Antibody design against bacterial MoaD

The target is MoaD, a small bacterial sulfur-carrier protein of molybdenum cofactor biosynthesis.

Target sequence: MEIKVRLFATLREGRGKELMISLDDHPTTQMIIDQLNIKKEDVAILLINGRDGALDRVLEKTDVVSLFPPVGGG

The site includes a hydrophobic patch on the target's strands (F8, A44, I45, L46, F68), charged residues nearby (R6, R12, K17, K40, E41, D52), and the C-terminal tail, P70 through G74. The binder is an antibody Fv.

Starting sequences: VH: QVQLQESGPGLVKPSETLSLTCTVSGGSIEFQVWSWIRQPPGKGLEWIGYIYSTGKAKYNPSLKSRVTISVDTAKNQFSLNLNSVTAADTAVYYCARVGKFLQGDRIYIAWLEVWGQGTPVTVSS VL: DIVMTQSPLSLPVTPGEPASMSCRSSQSVVNSDGTSLLDWYLQKPGQSPQLLIYLASNRASGVSDRFSGSGSGTNFTLKISRVEAEDVGVYYCMQSRQLPFTFGPGTKVDIK

Predicted structure:
Amino acid sequence: MEIKVRLFATLREGRGKELMISLDDHPTTQMIIDQLNIKKEDVAILLINGRDGALDRVLEKTDVVSLFPPVGGG
Amino acid sequence: QVQLQESGPGLVKPSETLSLTCTVSGGSIEFQVWSWIRQPPGKGLEWIGYIYSTGKAKYNPSLKSRVTISVDTAKNQFSLNLNSVTAADTAVYYCARVGKFLQGDRIYIAWLEVWGQGTPVTVSS
Amino acid sequence: DIVMTQSPLSLPVTPGEPASMSCRSSQSVVNSDGTSLLDWYLQKPGQSPQLLIYLASNRASGVSDRFSGSGSGTNFTLKISRVEAEDVGVYYCMQSRQLPFTFGPGTKVDIK
């Protein structure tokens, strides 16, 4: 299953603005950040489809995950 | 649904430190922005500061030398310390969750979407 | 600091009739993407403030469609299409365009 991931600010460095991430069954945002080598403490805001998300929420094919670092110093 | 509750001493002596805790229930403190606001008796509202759940904070310059906001993710709480208080610090103190929205290529930190009940604090000898 | 002003400071109202109040900022509260970072709160007697309107014109969840916000830049209006007794309280505007966030002095709405 491929999940659309949008990265912002410093999280883009070495990764890009928008990615399609291939995951096995029951994909979660925790799996996404693990695969991208993004530390949890570097994510200040997590949105799924523009709404507050959780790391353990099971994602659907049409979901869009957006990850933001802390403002002004990530 | 998320609920916030302030707690702490209602009476603080001048020159001492005011310490308050906001407990978050019905949701996680993580990946959010949290704020303190105060209201002196019979007066308007003053923004004190906000903190990302990661620990990065911004403060009102009028209070910056005396204020610290912190987050304890394990307890699902954030807190306020205000040093060297005077009678001018007498107020009702509110905690709140700060809203956010994505526009274009940026995230904006904006409105105060969920408020606690408020806790009155008196600074008196 | 962006100074927020509100008028009138006191607004006596009659139930069933419309009411209107304004908020003005000392400089533009429009962000680089064209959105006005101006919000409205109601503080009912003895209660904490509650969000009514965010980003100038959006009603918060659970807020009656009797409330509407408008304006852009430096001038904003909150309207109540038909006042009810539960609308009594102090209405604050706040800007979040820049730090520190700053509130207006409030418009106190009371029944005549």
């Amino acid at each position: 299953m491929e999940i659309k991931v949008r990265l912002f600010a410093t999280l883009r460095e070495g990764r890009g603005k928008e990615l399609m991430i291939s995951l096995d069954d029951h994909p979660t945002t925790q799996m996404i950040i693990d695969q991208l080598n993004i530390k949890k403490e570097d994510v200040a805001i997590l949105l799924i489809n523009g709404r507050d998300g959780a790391l353990d929420r099971v994602l659907e094919k049409t979901d869009v995950v957006s990850l933001f670092p802390p403002v002004g110093g990530g | 649904q998320v609920q916030l509750q302030e707690s702490g001493p209602g009476l603080v002596k001048p020159s001492e430190t005011l310490s308050l805790t906001c407990t978050v229930s019905g949701g996680s403190i993580e990946f959010q922005v949290w704020s303190w606001i105060r209201q002196p008796p019979g007066k308007g509202l003053e923004w004190i500061g906000y903190i990302y759940s990661t620990g990065k904070a911004k403060y009102n310059p009028s209070l910056k030398s005396r204020v610290t906001i912190s987050v304890d993710t394990a307890k699902n709480q954030f807190s306020l310390n205000l040093n060297s208080v005077t009678a001018a610090d007498t107020a009702v103190y509110y905690c709140a969750r700060v809203g956010k929205f994505l526009q274009g290529d940026r995230i904006y930190i904006a409105w105060l979407e969920v408020w606690g009940q408020g806790t009155p604090v008196t600074v008196s000898s | 600091d962006i100074v927020m002003t509100q008028s009138p400071l006191s607004l006596p109202v009659t139930p069933g009739e419309p009411a209107s109040m304004s908020c003005r900022s000392s400089q533009s509260v429009v962000n680089s993407d064209g959105t006005s970072l101006l919000d409205w709160y109601l503080q009912k007697p003895g209660q904490s403030p509650q969000l009514l309107i965010y980003l100038a014109s959006n009603r918060a969840s659970g807020v009656s469609d009797r409330f509407s916000g408008s304006g852009s830049g430096t001038n904003f209006t909150l309207k109540i299409s038909r006042v009810e007794a539960e609308d009594v309280g102090v209405y604050y505007c706040m800007q979040s365009r820049q730090l520190p966030f700053t509130f207006g002095p409030g418009t106190k709405v009371d029944i005549k």

Numbering runs sequentially along each chain and follows no antibody scheme. Nothing here is measured: every structure and every effect on binding is a model's prediction. Each step edits the working design, meaning the best so far, and is compared with it.

Step 1. When it comes to heavy-chain Q to K at position 32, predicted binding gets worse. In CDR-H1, the glutamine hydrogen-bonds to target D52. Lysine might seem a natural partner for an aspartate, but it only rests against D52 and forms no salt bridge. Losing the hydrogen bond is the likely cost, and Q32 stays.

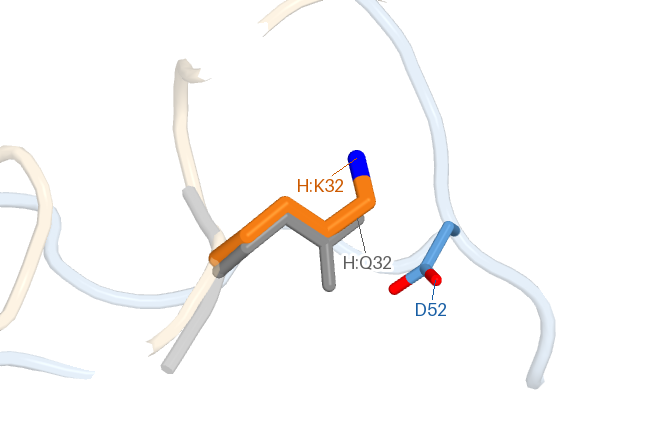
Heavy-chain Q to K at position 32 beside target D52, with the old side chain gray, the new one orange and target residues blue. Throughout, dashed lines are the polar contacts of just the one model drawn; the description keeps to bonds found in a majority of the models.

Step 2. With heavy-chain I to K at position 109, the binder is predicted to bind much more loosely. This CDR-H3 isoleucine only grazes target I45, and the lysine only grazes target V71. Such faint contacts hardly explain the loss, though a charge with no partner could be costly here. The edit is dropped.

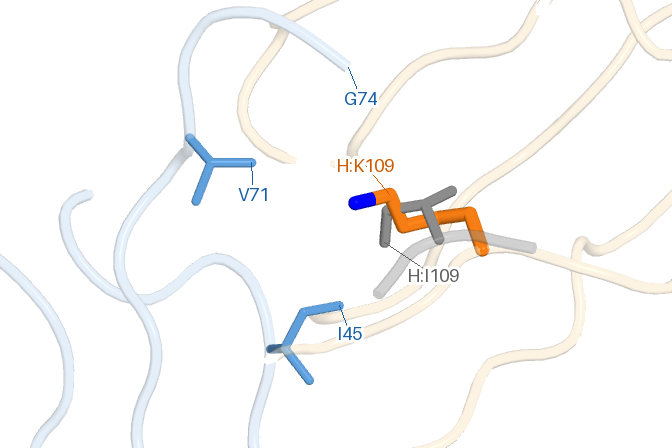
Heavy-chain I to K at position 109, with target I45, V71 and G74.

Step 3. Introducing heavy-chain F to E at position 31 and Y to T at position 52 sharply lowers predicted affinity. Heavy-chain F31 lies against target V43, L46 and L55, and Y52, in CDR-H2, against target A44. The variant cannot be placed reliably on the target. Trading two rings for a charge and a small polar group plausibly spoils the hydrophobic fit, but the blame cannot be divided. Neither edit is kept.

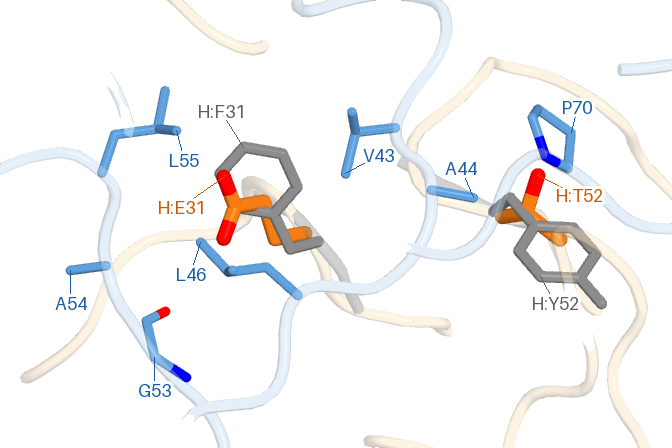
Heavy-chain F to E at position 31 and Y to T at position 52, laid onto the earlier pose near target V43, A44, L46 and L55.

Step 4. What heavy-chain K to A at position 56 and D to F at position 105 do is greatly reduce predicted binding. Position 56 trades contact with target V71 for P70. At position 105, in CDR-H3, a salt bridge to target R12 gives way to a ring lying on target R6 and F8. The lost charge pair is a reasonable suspect, though either edit could be responsible. Both are discarded.

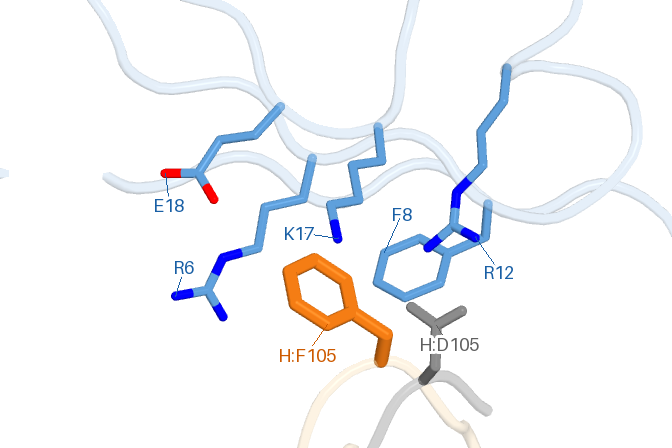
Heavy-chain D to F at position 105, with target R6, F8, R12 and K17.

Step 5. Under heavy-chain D to N at position 105, the modelled interface becomes weaker. Asparagine has nearly the shape of aspartate without its charge, and it makes a hydrogen bond to target R6 in place of the salt bridge to R12. This suggests that the negative charge itself matters on this basic edge of the site. D105 stays.

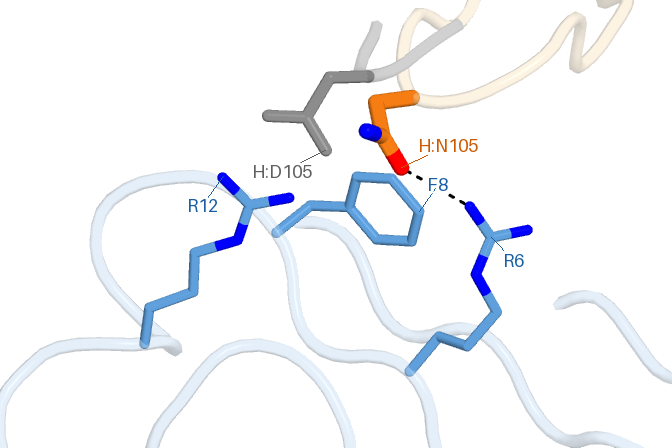
Heavy-chain D to N at position 105, with target R6, F8 and R12.

Step 6. Set against the working design, heavy-chain T to P at position 54 is predicted to be far worse. The threonine touches target A44 and P70, while the proline holds no lasting contact. Heavy-chain Y52 also leaves target A44, although heavy-chain Q32 gains packing on target D52. Proline restricts the backbone and probably distorts CDR-H2, so T54 remains.

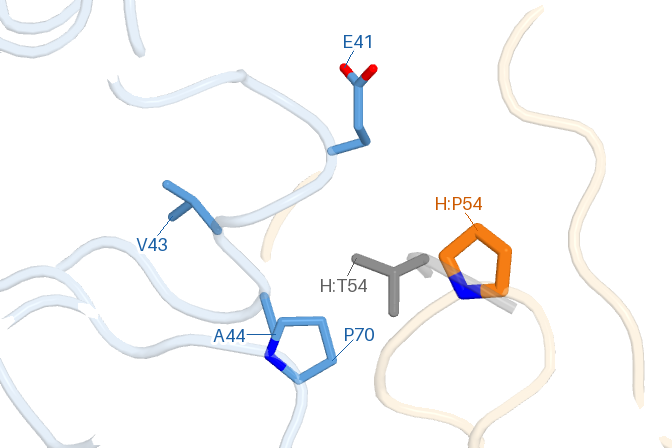
Heavy-chain T to P at position 54, with target E41, A44 and P70.

Step 7. When it comes to heavy-chain K to Y at position 58, predicted binding gets better. The CDR-H2 lysine has no stable contact, whereas the tyrosine lies against target G72. Heavy-chain Y52 also gains target I45, and light-chain L99 reaches target G73. Glycine leaves its backbone exposed, so a flat ring is plausibly a good surface for the tail to rest on. Y58 joins the working design.

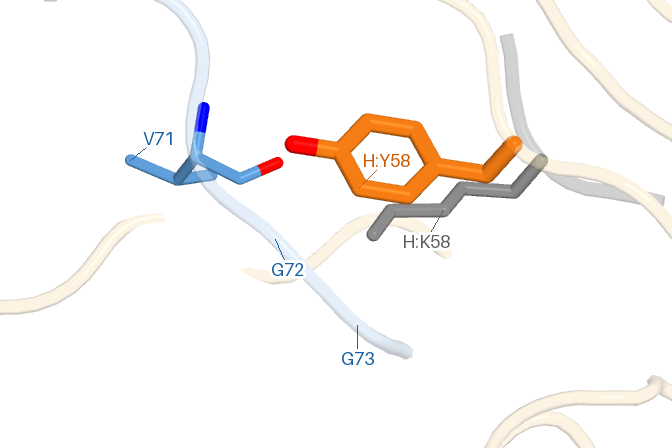
Heavy-chain K to Y at position 58, with target V71, G72 and G73.

Step 8. With heavy-chain F to L at position 31, the binder is expected to bind about as tightly as the working design. Leucine keeps the contacts with target V43 and L46 and loses L55. A smaller hydrophobic side chain apparently suffices here. With no gain, F31 stays.

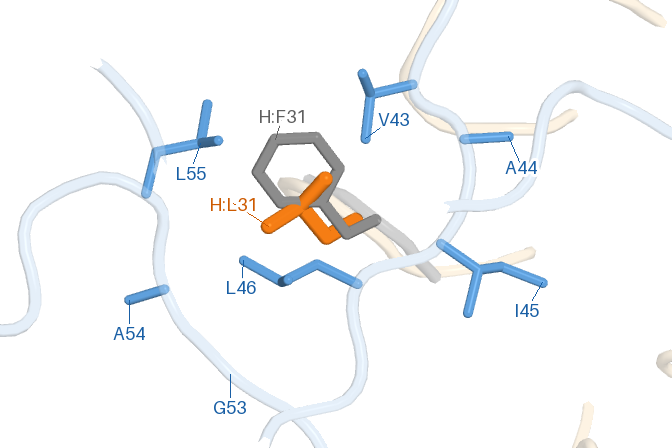
Heavy-chain F to L at position 31, with target V43, L46 and L55.

Step 9. Introducing heavy-chain F to L at position 31 together with I to K at position 109 greatly lowers predicted affinity. The binder shifts to a different pose, where neither new residue holds a contact. Position 31 loses target V43, L46 and L55, and position 109 loses its light touch on target I45, G73 and G74. Steps 2 and 8 point to the lysine as the likelier cause. Both edits are dropped.

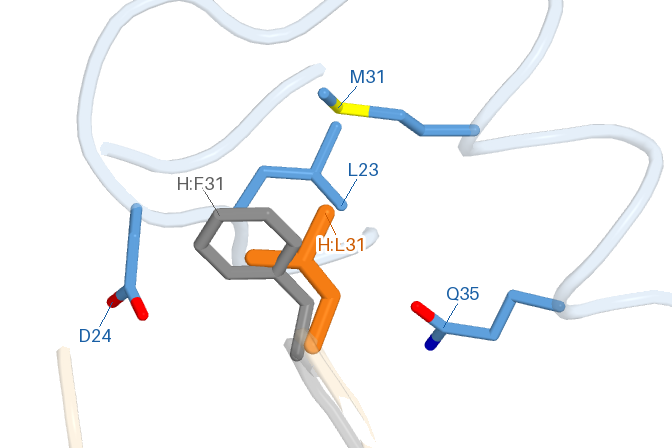
Heavy-chain F to L at position 31, with the old binder laid onto the new pose near target L23, D24, M31 and Q35.

Step 10. What heavy-chain K to P at position 100 does is sharply reduce predicted binding. This CDR-H3 lysine lies along target I45 and forms a salt bridge with target D52. Proline keeps only the I45 contact. New contacts, from heavy-chain D105 to target R6 and heavy-chain I109 to target V71, do not compensate. Position 100 probably needs a polar group that reaches D52, and proline may also strain the loop. The edit is dropped.

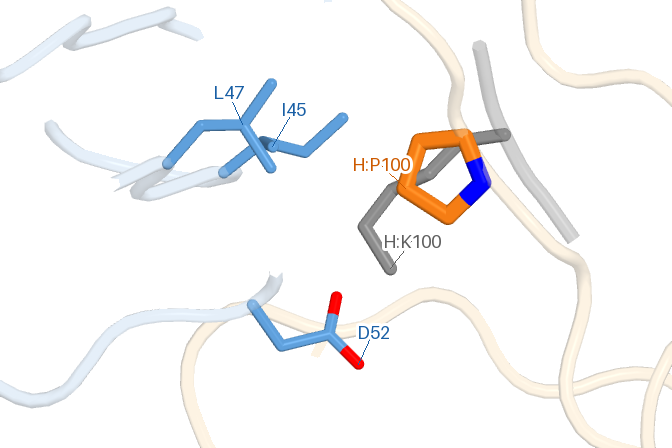
Heavy-chain K to P at position 100, with target I45, L47 and D52.

Step 11. Under heavy-chain K to Y at position 100 and I to K at position 109, the modelled interface becomes stronger. Y100 still covers target I45 and replaces the salt bridge to target D52 with a hydrogen bond. K109 now hydrogen-bonds to the backbone of target V71 and G72, while its own backbone bonds to that of target G74. Heavy-chain Y58 adds a hydrogen bond to the target G72 backbone and heavy-chain Y108 meets target G74, though heavy-chain I107 leaves target I45. Why does a lysine that fares badly in steps 2 and 9 fit here? Both of those variants retain K100, so removing that positive charge may let K109 settle against the tail. Both edits are carried forward.

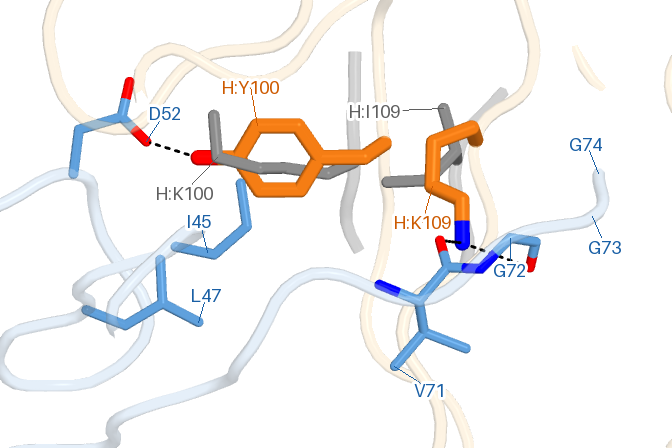
Heavy-chain K to Y at position 100 and I to K at position 109, with target I45, D52 and V71 through G74.

Step 12. Set against the working design, heavy-chain K to I at position 109 is predicted to be far worse. The backbone bond to target G74 survives, but isoleucine cannot make the side-chain hydrogen bonds to target V71 and G72. Added packing of heavy-chain Y100 on target L47, and of heavy-chain I107 on target I45, does not make up for them. Y100 alone therefore does not account for the previous gain, and the pair seems to work together. K109 stays.

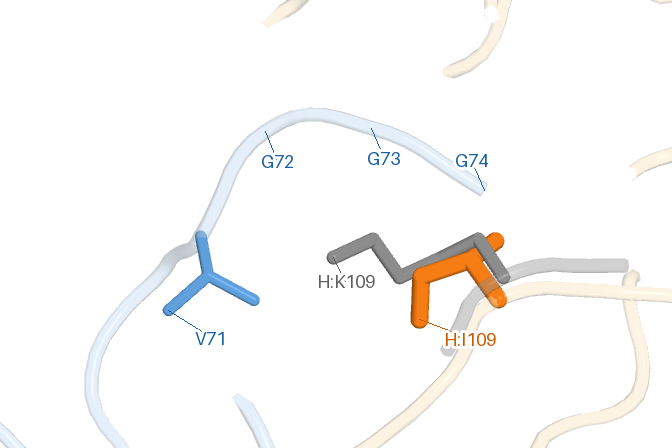
Heavy-chain K to I at position 109, with target V71 through G74.

Step 13. When it comes to heavy-chain F to L at position 31 and I to L at position 107, predicted binding gets better. L31 again holds target V43 and L46 without L55. In CDR-H3, I107 touches only target F68, while L107 spans both F68 and I45, and heavy-chain R106 gains a hydrogen bond to the target G74 backbone. Leucine branches farther from the backbone, which may suit this patch. The even result in step 8 hints that position 107 supplies the gain, but that edit is not tested alone. Both are kept.

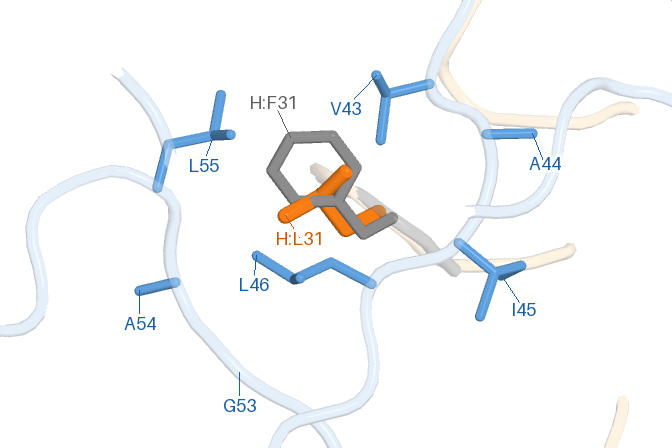
Heavy-chain F to L at position 31, with target V43, I45, L46 and L55.

Step 14. With heavy-chain L to Q at position 107, the binder is predicted to bind far more loosely. The leucine sits on target I45 and F68, and the glutamine variant has no dependable pose. A polar amide would find little to bond with on those side chains, which suggests this spot needs a hydrophobic residue. L107 stays.

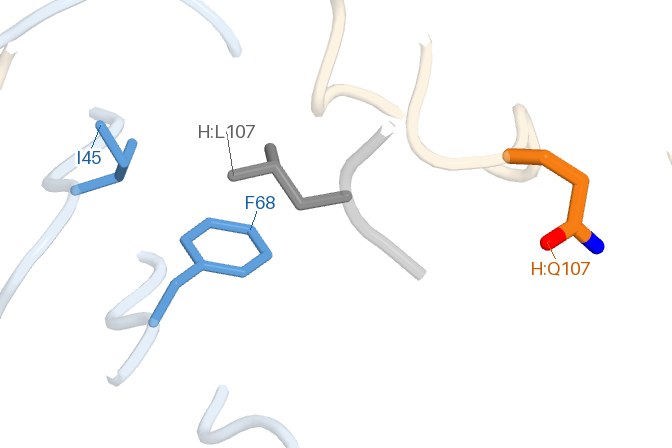
Heavy-chain L to Q at position 107, laid onto the earlier pose beside target I45 and F68.

Step 15. Introducing heavy-chain L to F at position 31 and K to I at position 109 steeply lowers predicted affinity. F31 regains target L55. I109 packs against target G74 and keeps the backbone bond there, but the hydrogen bonds to target V71 and G72 vanish, as does the one from heavy-chain R106 to G74. Given step 12, a looser hold on the tail is the probable cause. Neither edit is kept.

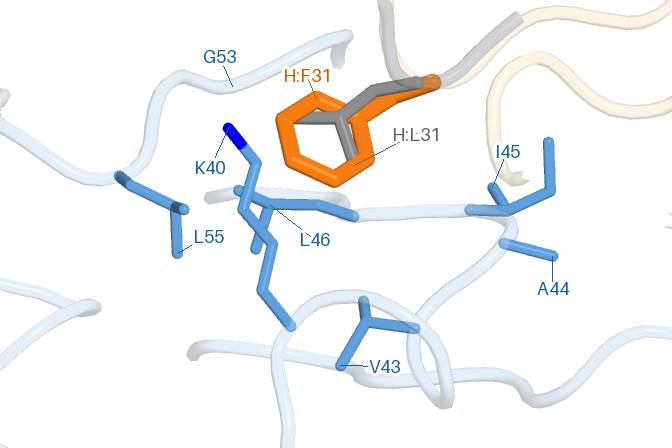
Heavy-chain L to F at position 31, with target V43, L46 and L55.

Step 16. What heavy-chain L to G at position 107 and light-chain S to D at position 96 do is greatly reduce predicted binding. No trustworthy pose emerges. Glycine removes the side chain covering target I45 and F68. The CDR-L3 serine only brushes target G74, where an aspartate might repel the terminal carboxylate. Step 14 makes the lost leucine a plausible explanation, but the light-chain edit's share is unknown. Both are discarded.

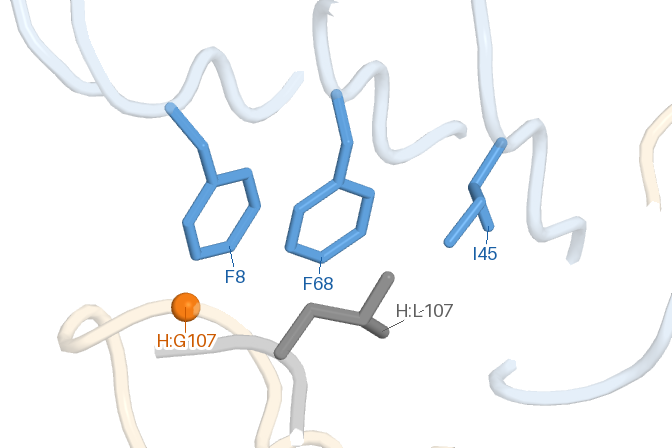
Heavy-chain L to G at position 107, with target F8, I45 and F68.

Step 17. Under heavy-chain Y to F at position 58, the modelled interface is neither clearly stronger nor weaker. Phenylalanine still lies on target V71 and G72 but lacks the hydrogen bond to the G72 backbone. The ring therefore seems to matter more than the hydroxyl. Y58 is retained.

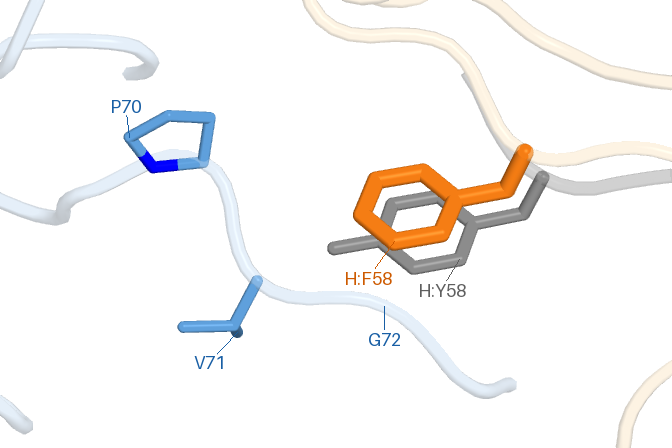
Heavy-chain Y to F at position 58, with target P70, V71 and G72.

Step 18. Set against the working design, heavy-chain T to M at position 54 is predicted to be about equivalent. Threonine now touches target E41 and A44, and methionine keeps both and adds P70. The position appears to accept a longer side chain without rewarding it, which fits a backbone explanation for step 6. T54 stays.

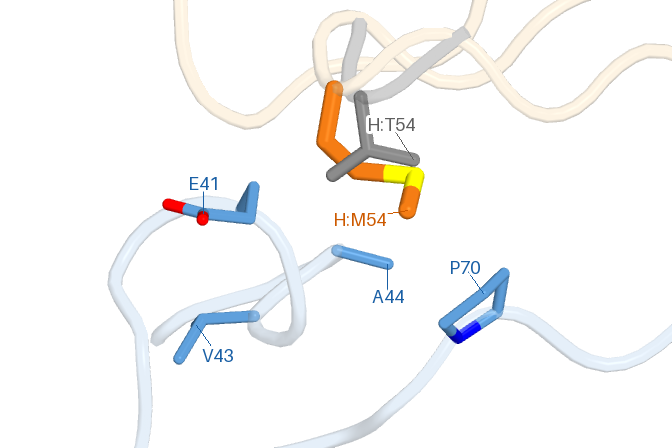
Heavy-chain T to M at position 54, with target E41, A44 and P70.

The best design overall comes from step 13. It is predicted to bind far better than the start, with a confidently modelled interface. It carries heavy-chain L31, Y58, Y100, L107 and K109, and an unchanged light chain.

Final sequences: VH: QVQLQESGPGLVKPSETLSLTCTVSGGSIELQVWSWIRQPPGKGLEWIGYIYSTGKAYYNPSLKSRVTISVDTAKNQFSLNLNSVTAADTAVYYCARVGYFLQGDRLYKAWLEVWGQGTPVTVSS VL: DIVMTQSPLSLPVTPGEPASMSCRSSQSVVNSDGTSLLDWYLQKPGQSPQLLIYLASNRASGVSDRFSGSGSGTNFTLKISRVEAEDVGVYYCMQSRQLPFTFGPGTKVDIK

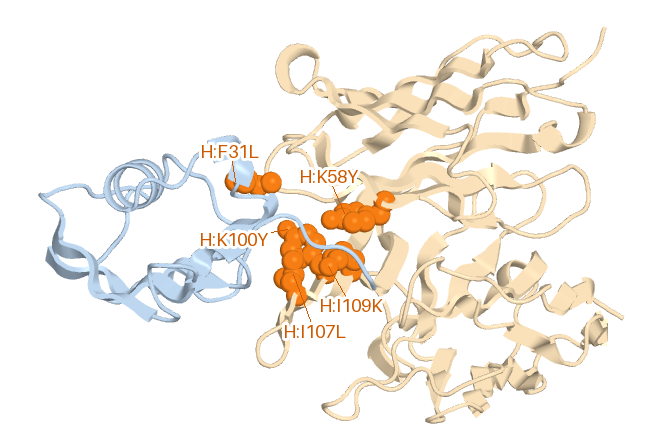
The whole final complex, with the target pale blue, the binder pale orange and side chains that differ from the start as orange spheres.

What does MoaD want from a binder? The predictions favor hydrophobic cover for its strands: leucine at heavy-chain 107 over target I45 and F68, and leucine or phenylalanine at heavy-chain 31 against target V43 and L46. For the target's tail, they favor an aromatic ring at heavy-chain 58 and a lysine at heavy-chain 109 bonding to the exposed backbone, provided that tyrosine occupies heavy-chain 100. Around the edges, they favor hydrogen bonds to target D52 from heavy-chain Q32 and Y100, and a negative charge at heavy-chain 105 facing target R12 and K17. They weigh against proline at heavy-chain 54 or 100, lysine at 32, a polar or missing side chain at 107, an uncharged residue at 105, and lysines at both 100 and 109.